Biochemist: The target is the MATH domain of human TRIM37: YDSATFVLENFSTLRQRADPVYSPPLQVSGLCWRLKVYPDGNGVVRGYYLSVFLELSAGLPETSKYEYRVEMVHQSCNDPTKNIIREFASDFEVGECWGYNRFFRLDLLANEGYLNPQNDTVILRFQV

The starting antibody Fv, numbered sequentially along each chain, is: VH: QVQLQQSGPRLVRPSQTLSLTCAISGDSVSSRSVDWSWIRQSPSRGLEWLGRTFYSSGWRNDYAVSVKSRITVNPDTSRNQFTLQLNSVTPEDTALYYCARERIREIAFDIWGQGTLVTVSS VL: QSALTQPASVSGSPGQSITISCTGTSSDVGRNPSLSWYQQHPDKAPKVLLYEVSKRPSGVSSRFSGSKSGNTASLTISGLQAEDQADYHCSSDTIDQQTVFGGGTKLTVL

The two are predicted to dock like this:
């Protein structure tokens, strides 16, 4: 499988902007994927949840279902067994995105070890 | 062991306020890893989620669109409970009412109260 | 009215496999990973069987499995047993932070 890492630096600033941010693209079998992240939440969860979506940005997708994994890295102990793992399968068209409006509660990121307070960073990984 | 114990009147007159309480043991209403919901069940509508309360940078609520104008769900941290108030009830609000804990990571209701059948009639 | 459509009833004999469907929109089901299933015996509160389409909580038998194709999610019960006779409900967490339930399915074990 292929994977990519998205390092959300200056996370507090990203929350203040509230605009979605995009990962570097991941190219797999002629398809281009990226994460679309709302650091302060999407729509009705604004201010409450980190929202994380996978977007198919380019290519000619097959009609078969694609399986995905999105992971938020537990940083305080660097223990991969504590990472948040979201797995799902869905059909995508180019330009579509889907995922989790309620990926993780924003006020728990630091306390639970997913926001590194030393460098204001959240780390996501995804694979297709 | 986490348990939810419901209490409140079982008969309410039309136009009055339906009030129910859900007492929590083995967990805290202010736990940040869960949300606290009210769900009702009737033969005609099945299970129907009504609303939730949770703590996230202050106390927050989400309410079902169908009852949003009439519902309030409040935490009570001193008594470790949460309440439902549904205003201006009609016989269509007759149902079996449950409180439930929702795990925010799983997005599923893992602990339910025993249920309270509330009848709305004159 | 229910936002998720389930058959009103299904039946099967002990040892068989049965499947209960839950159909909705692309936003509620098709592209929504936050879909769960509940089992409810008579006079009891619902009990969660599956979350995130197919994941089982601790203590739930591997006879219960879940899948999704298009805008339809499915609960499959293999090796049907008498105690599986119950109502089954699907639920979805919508992008607008509404929780919606299907109308429920009564499973009869013959």

Structural biologist: All structures and effects on binding here are computed predictions, not measurements.

Biochemist: What does VL I95V do?

Structural biologist: It probably ranks lower, so the starting design remains the parent. Valine keeps the packing and backbone hydrogen bond with target N101 but, one carbon shorter, no longer reaches target F53.

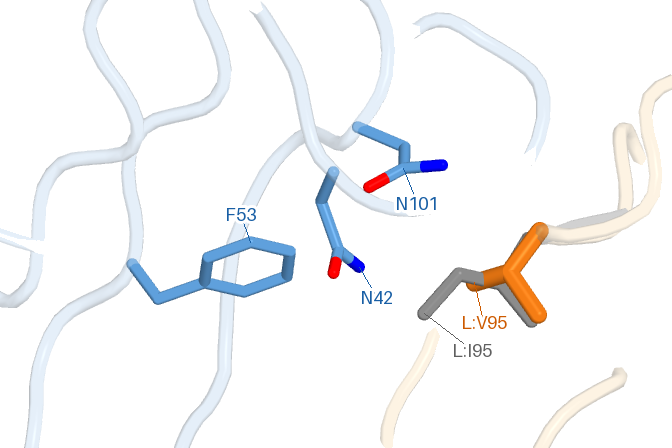
VL I95V near target N42, F53 and N101, with the old side chain gray, the new one orange and target residues blue. Throughout, dashed lines are the polar contacts of just the one model drawn; the text goes by what most predictions agree on, which may be fewer bonds.

Biochemist: What about VL G30R/R31Y/Q97P?

Structural biologist: Predicted binding is reduced. In the parent, VL R31 pairs with target E96 and lies against W98, while VL Q97 touches target V44, V45 and R102. The new complex has no reliable pose, and no single substitution can be blamed.

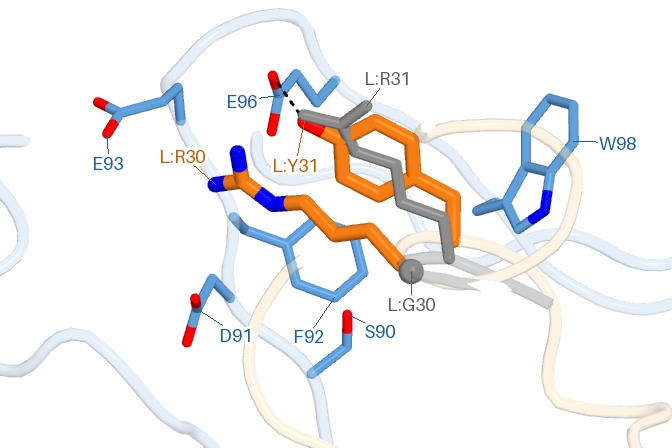
VL G30R and R31Y with target S90, D91, E93, E96 and W98.

Biochemist: And VH R32V?

Structural biologist: It ranks far lower. The arginine rests against target L108, which a short valine may be unable to reach, but the new pose is too uncertain to confirm that.

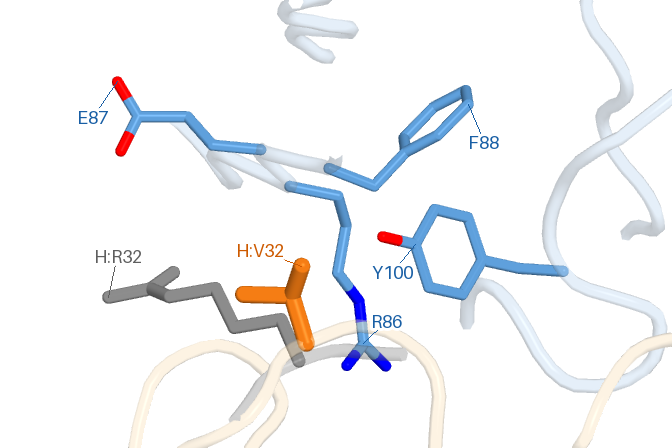
VH R32V, with the old binder laid onto the new pose, near target R86, E87, F88 and Y100.

Biochemist: How does VL D93E fare?

Structural biologist: It is predicted to bind far worse. The aspartate forms a salt bridge with target R102. Glutamate keeps the charge but is longer, suggesting that geometry matters here, though there is no dependable structure to check.

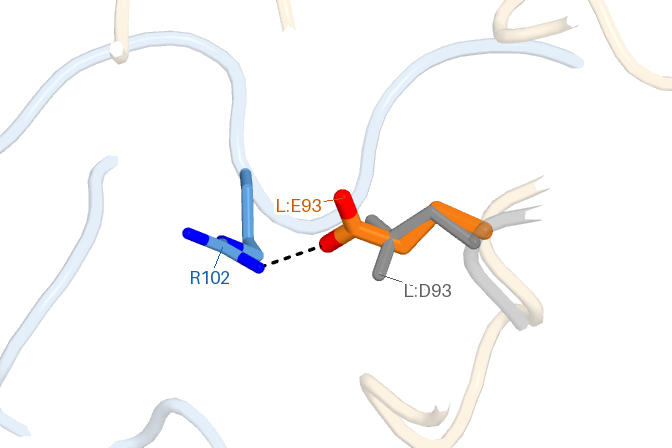
VL D93E beside target R102.

Biochemist: What happens with VH I107G?

Structural biologist: It comes out far behind in the prediction, with no settled pose. The isoleucine lies against target R102. Glycine removes that surface and may also loosen CDR-H3.

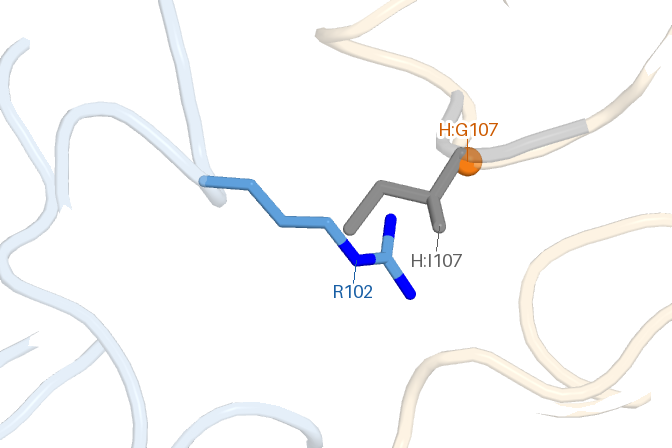
VH I107G and target R102, with the old binder laid onto the new pose.

Biochemist: And VH R105Y?

Structural biologist: This design ranks higher and becomes the parent. The arginine offers a backbone hydrogen bond to target R86. Tyrosine keeps it, packs against target I84 and R86, and hydrogen-bonds to the backbone of I85. A neutral ring plausibly suits this strand better than a positive charge next to the target's own arginine.

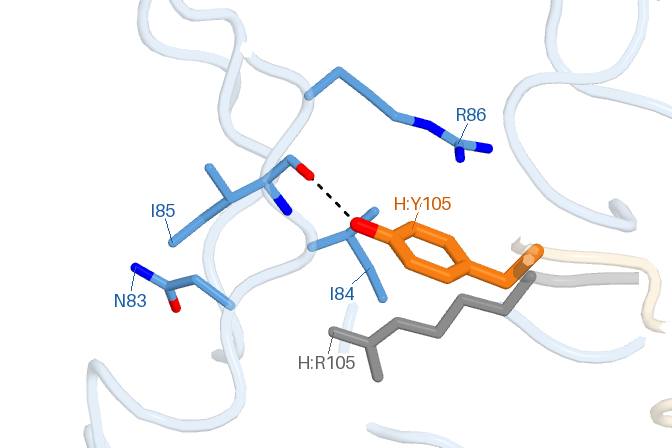
VH R105Y with target N83, I84, I85 and R86.

Biochemist: What about VH R32S/Y105R together with VL I95V?

Structural biologist: Predicted binding is greatly reduced. The design gives up the VH tyrosine lying on target I84 and R86, and shortens the side chains touching target L108 and N101. It cannot be placed confidently, so each substitution's share is unclear.

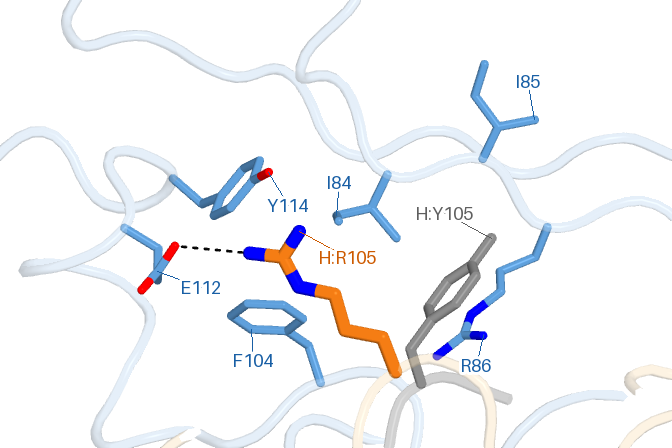
VH Y105R with target I84, I85, R86, F104, E112 and Y114.

Biochemist: How does VL P33N do?

Structural biologist: It ranks far below the parent, where the proline sits against target G99 and Y100. A flexible, polar asparagine may lose both that fit and the shape of CDR-L1, but no trustworthy pose shows this.

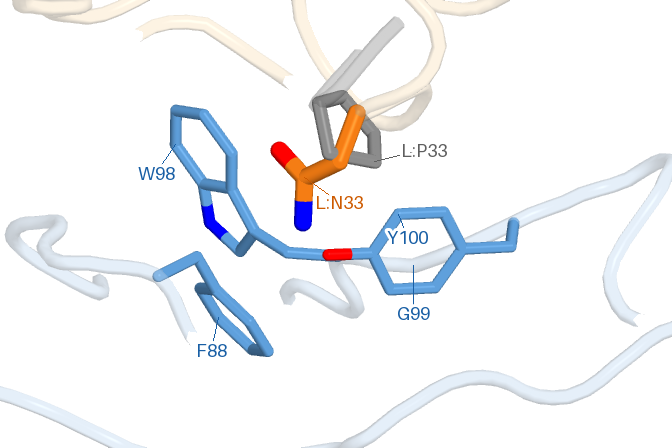
VL P33N near target F88, W98, G99 and Y100.

Biochemist: And VL R31Y/I95V/Q98Y?

Structural biologist: It comes out ahead in the prediction, and all three substitutions pass into the parent. VL Y31 lies against target C97 and W98, whereas the arginine touches E96. VL V95 stays on target N101 and adds a backbone-to-backbone hydrogen bond with target V44. VL Y98 also meets that valine, replacing a glutamine with no steady contact. The rings may cover nonpolar surface better, but the credit belongs to the set.

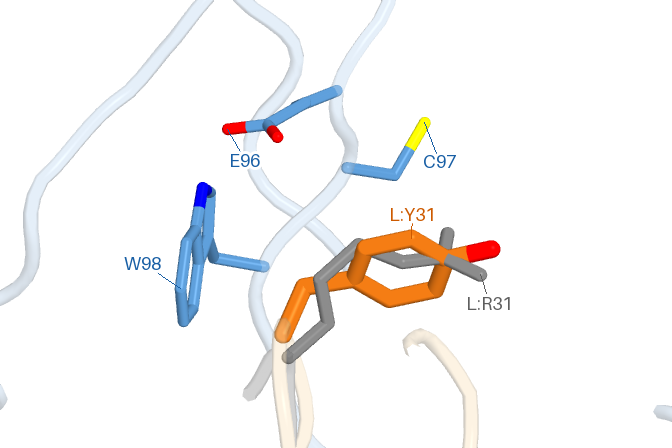
VL R31Y with target E96, C97 and W98.

Biochemist: What does VH F54V do?

Structural biologist: It is predicted to be harmful. Phenylalanine spans target Y48 and R105, while valine reaches only Y48. The salt bridge from VH D35 to target R105 also goes. Despite new hydrogen bonds elsewhere, the broad ring seems to support this patch better.

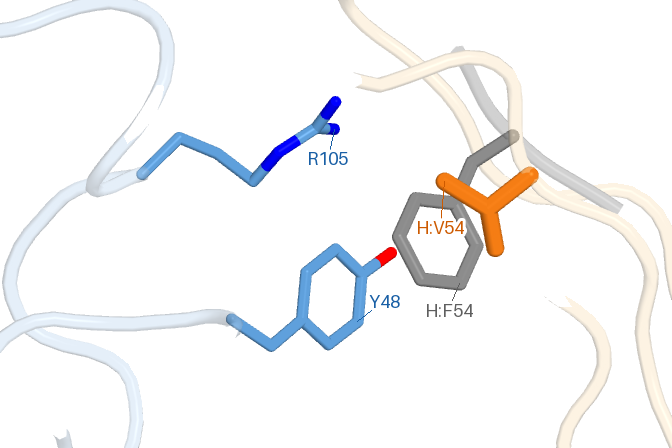
VH F54V with target Y48 and R105.

Biochemist: And VL V95I?

Structural biologist: Predicted binding is essentially unchanged, so the parent keeps valine. Both residues touch target N101 and make the same backbone hydrogen bond with target V44. In this setting, the extra carbon appears to matter little.

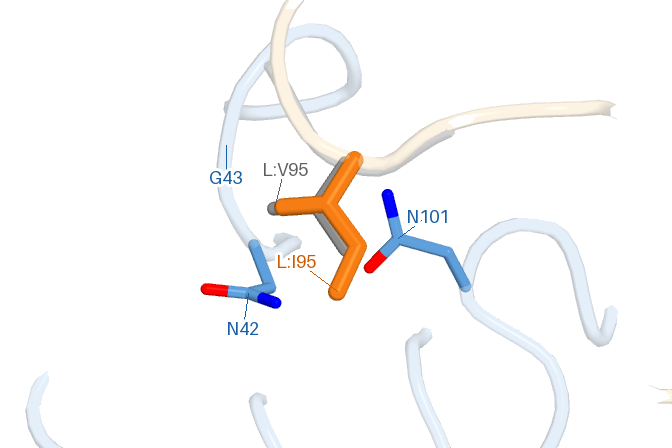
VL V95I near target N42, G43 and N101.

Biochemist: What happens with VL G30R alone?

Structural biologist: Predicted binding is improved, making this the parent. Glycine only grazes target S90 and W98. Arginine makes a backbone hydrogen bond to target S90 and salt bridges with D91 and E93, so the gain probably comes from reaching that acidic loop with a positive charge. The same substitution belongs to an earlier design that ranks lower, which shows how companions and background can mask a useful change.

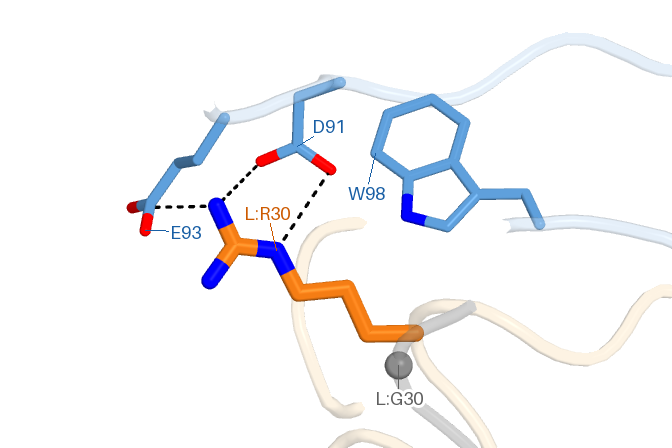
VL G30R with target D91, E93 and W98.

Biochemist: How about VH E102Q?

Structural biologist: The design is predicted to bind worse. Glutamate forms a salt bridge with target R102, whereas the similarly sized but neutral glutamine holds no lasting contact. VH D35 loses its bridge to that arginine too. Charge is the likely explanation.

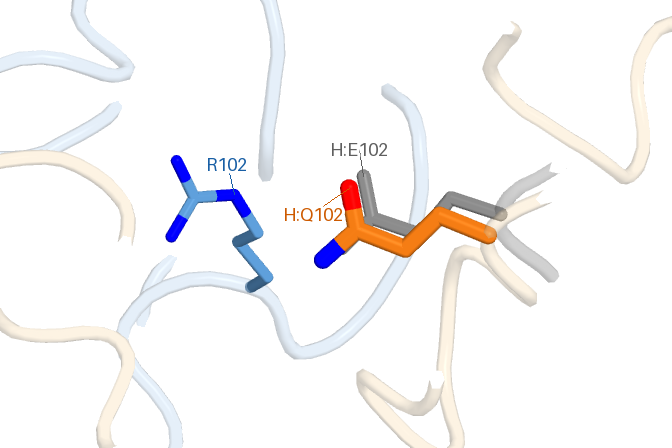
VH E102Q beside target R102.

Biochemist: And VL Y31R/N32Q/Y98P?

Structural biologist: It ranks lower. VL R31 gains a salt bridge with target E96 but lacks the tyrosine's packing on W98. VL P98 trades contact with target V44 for a backbone hydrogen bond to R102, and VL position 32 hardly meets the target either way. Lost aromatic packing could be responsible, though the effects cannot be separated.

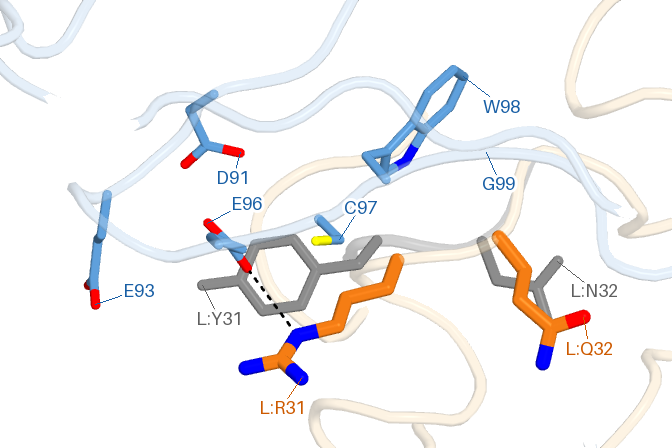
VL Y31R and N32Q near target E96, C97, W98 and G99.

Biochemist: What does VH I107D do?

Structural biologist: It comes out far behind in the prediction. Aspartate replaces packing on target R102 with a salt bridge, while VH R32 loses its bonds to target D107. Since glycine also ranks far lower, this position seems to need nonpolar bulk. Another acid may also crowd those already around target R102.

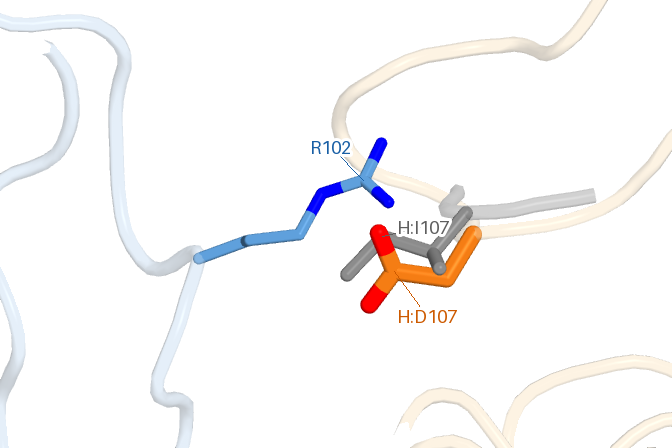
VH I107D beside target R102.

Biochemist: Which design ranks highest overall?

Structural biologist: The one carrying VH R105Y and VL G30R/R31Y/I95V/Q98Y, which is predicted to bind far better than the start: VH: QVQLQQSGPRLVRPSQTLSLTCAISGDSVSSRSVDWSWIRQSPSRGLEWLGRTFYSSGWRNDYAVSVKSRITVNPDTSRNQFTLQLNSVTPEDTALYYCARERIYEIAFDIWGQGTLVTVSS VL: QSALTQPASVSGSPGQSITISCTGTSSDVRYNPSLSWYQQHPDKAPKVLLYEVSKRPSGVSSRFSGSKSGNTASLTISGLQAEDQADYHCSSDTVDQYTVFGGGTKLTVL

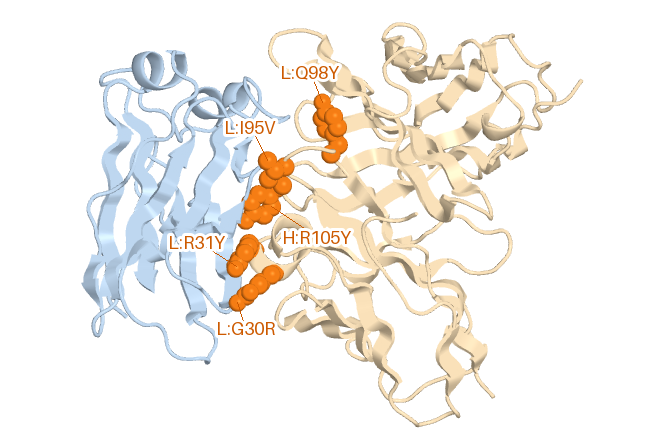
The final complex, with the target pale blue, the binder pale orange and side chains that differ from the start as orange spheres.

Biochemist: So what does this target want from a binder?

Structural biologist: The predictions favor surrounding target R102 with both charge and packing: acids at VH D35, VH E102 and VL D93, and a bulky nonpolar residue at VH I107. They also favor arginine at VL position 30, facing target D91 and E93.

Aromatic rings are preferred at VH position 105, along target I84 to R86, and at VH position 54, across target Y48 and R105. Tyrosines at VL positions 31 and 98, on target W98 and V44, are supported only in combination. With those present, VL position 95 accepts valine or isoleucine.

The predictions argue for keeping VH R32 and VL P33, and against lengthening VL D93, neutralizing VH E102, shrinking VH F54, or exchanging the packing of VH I107 for glycine or another acid.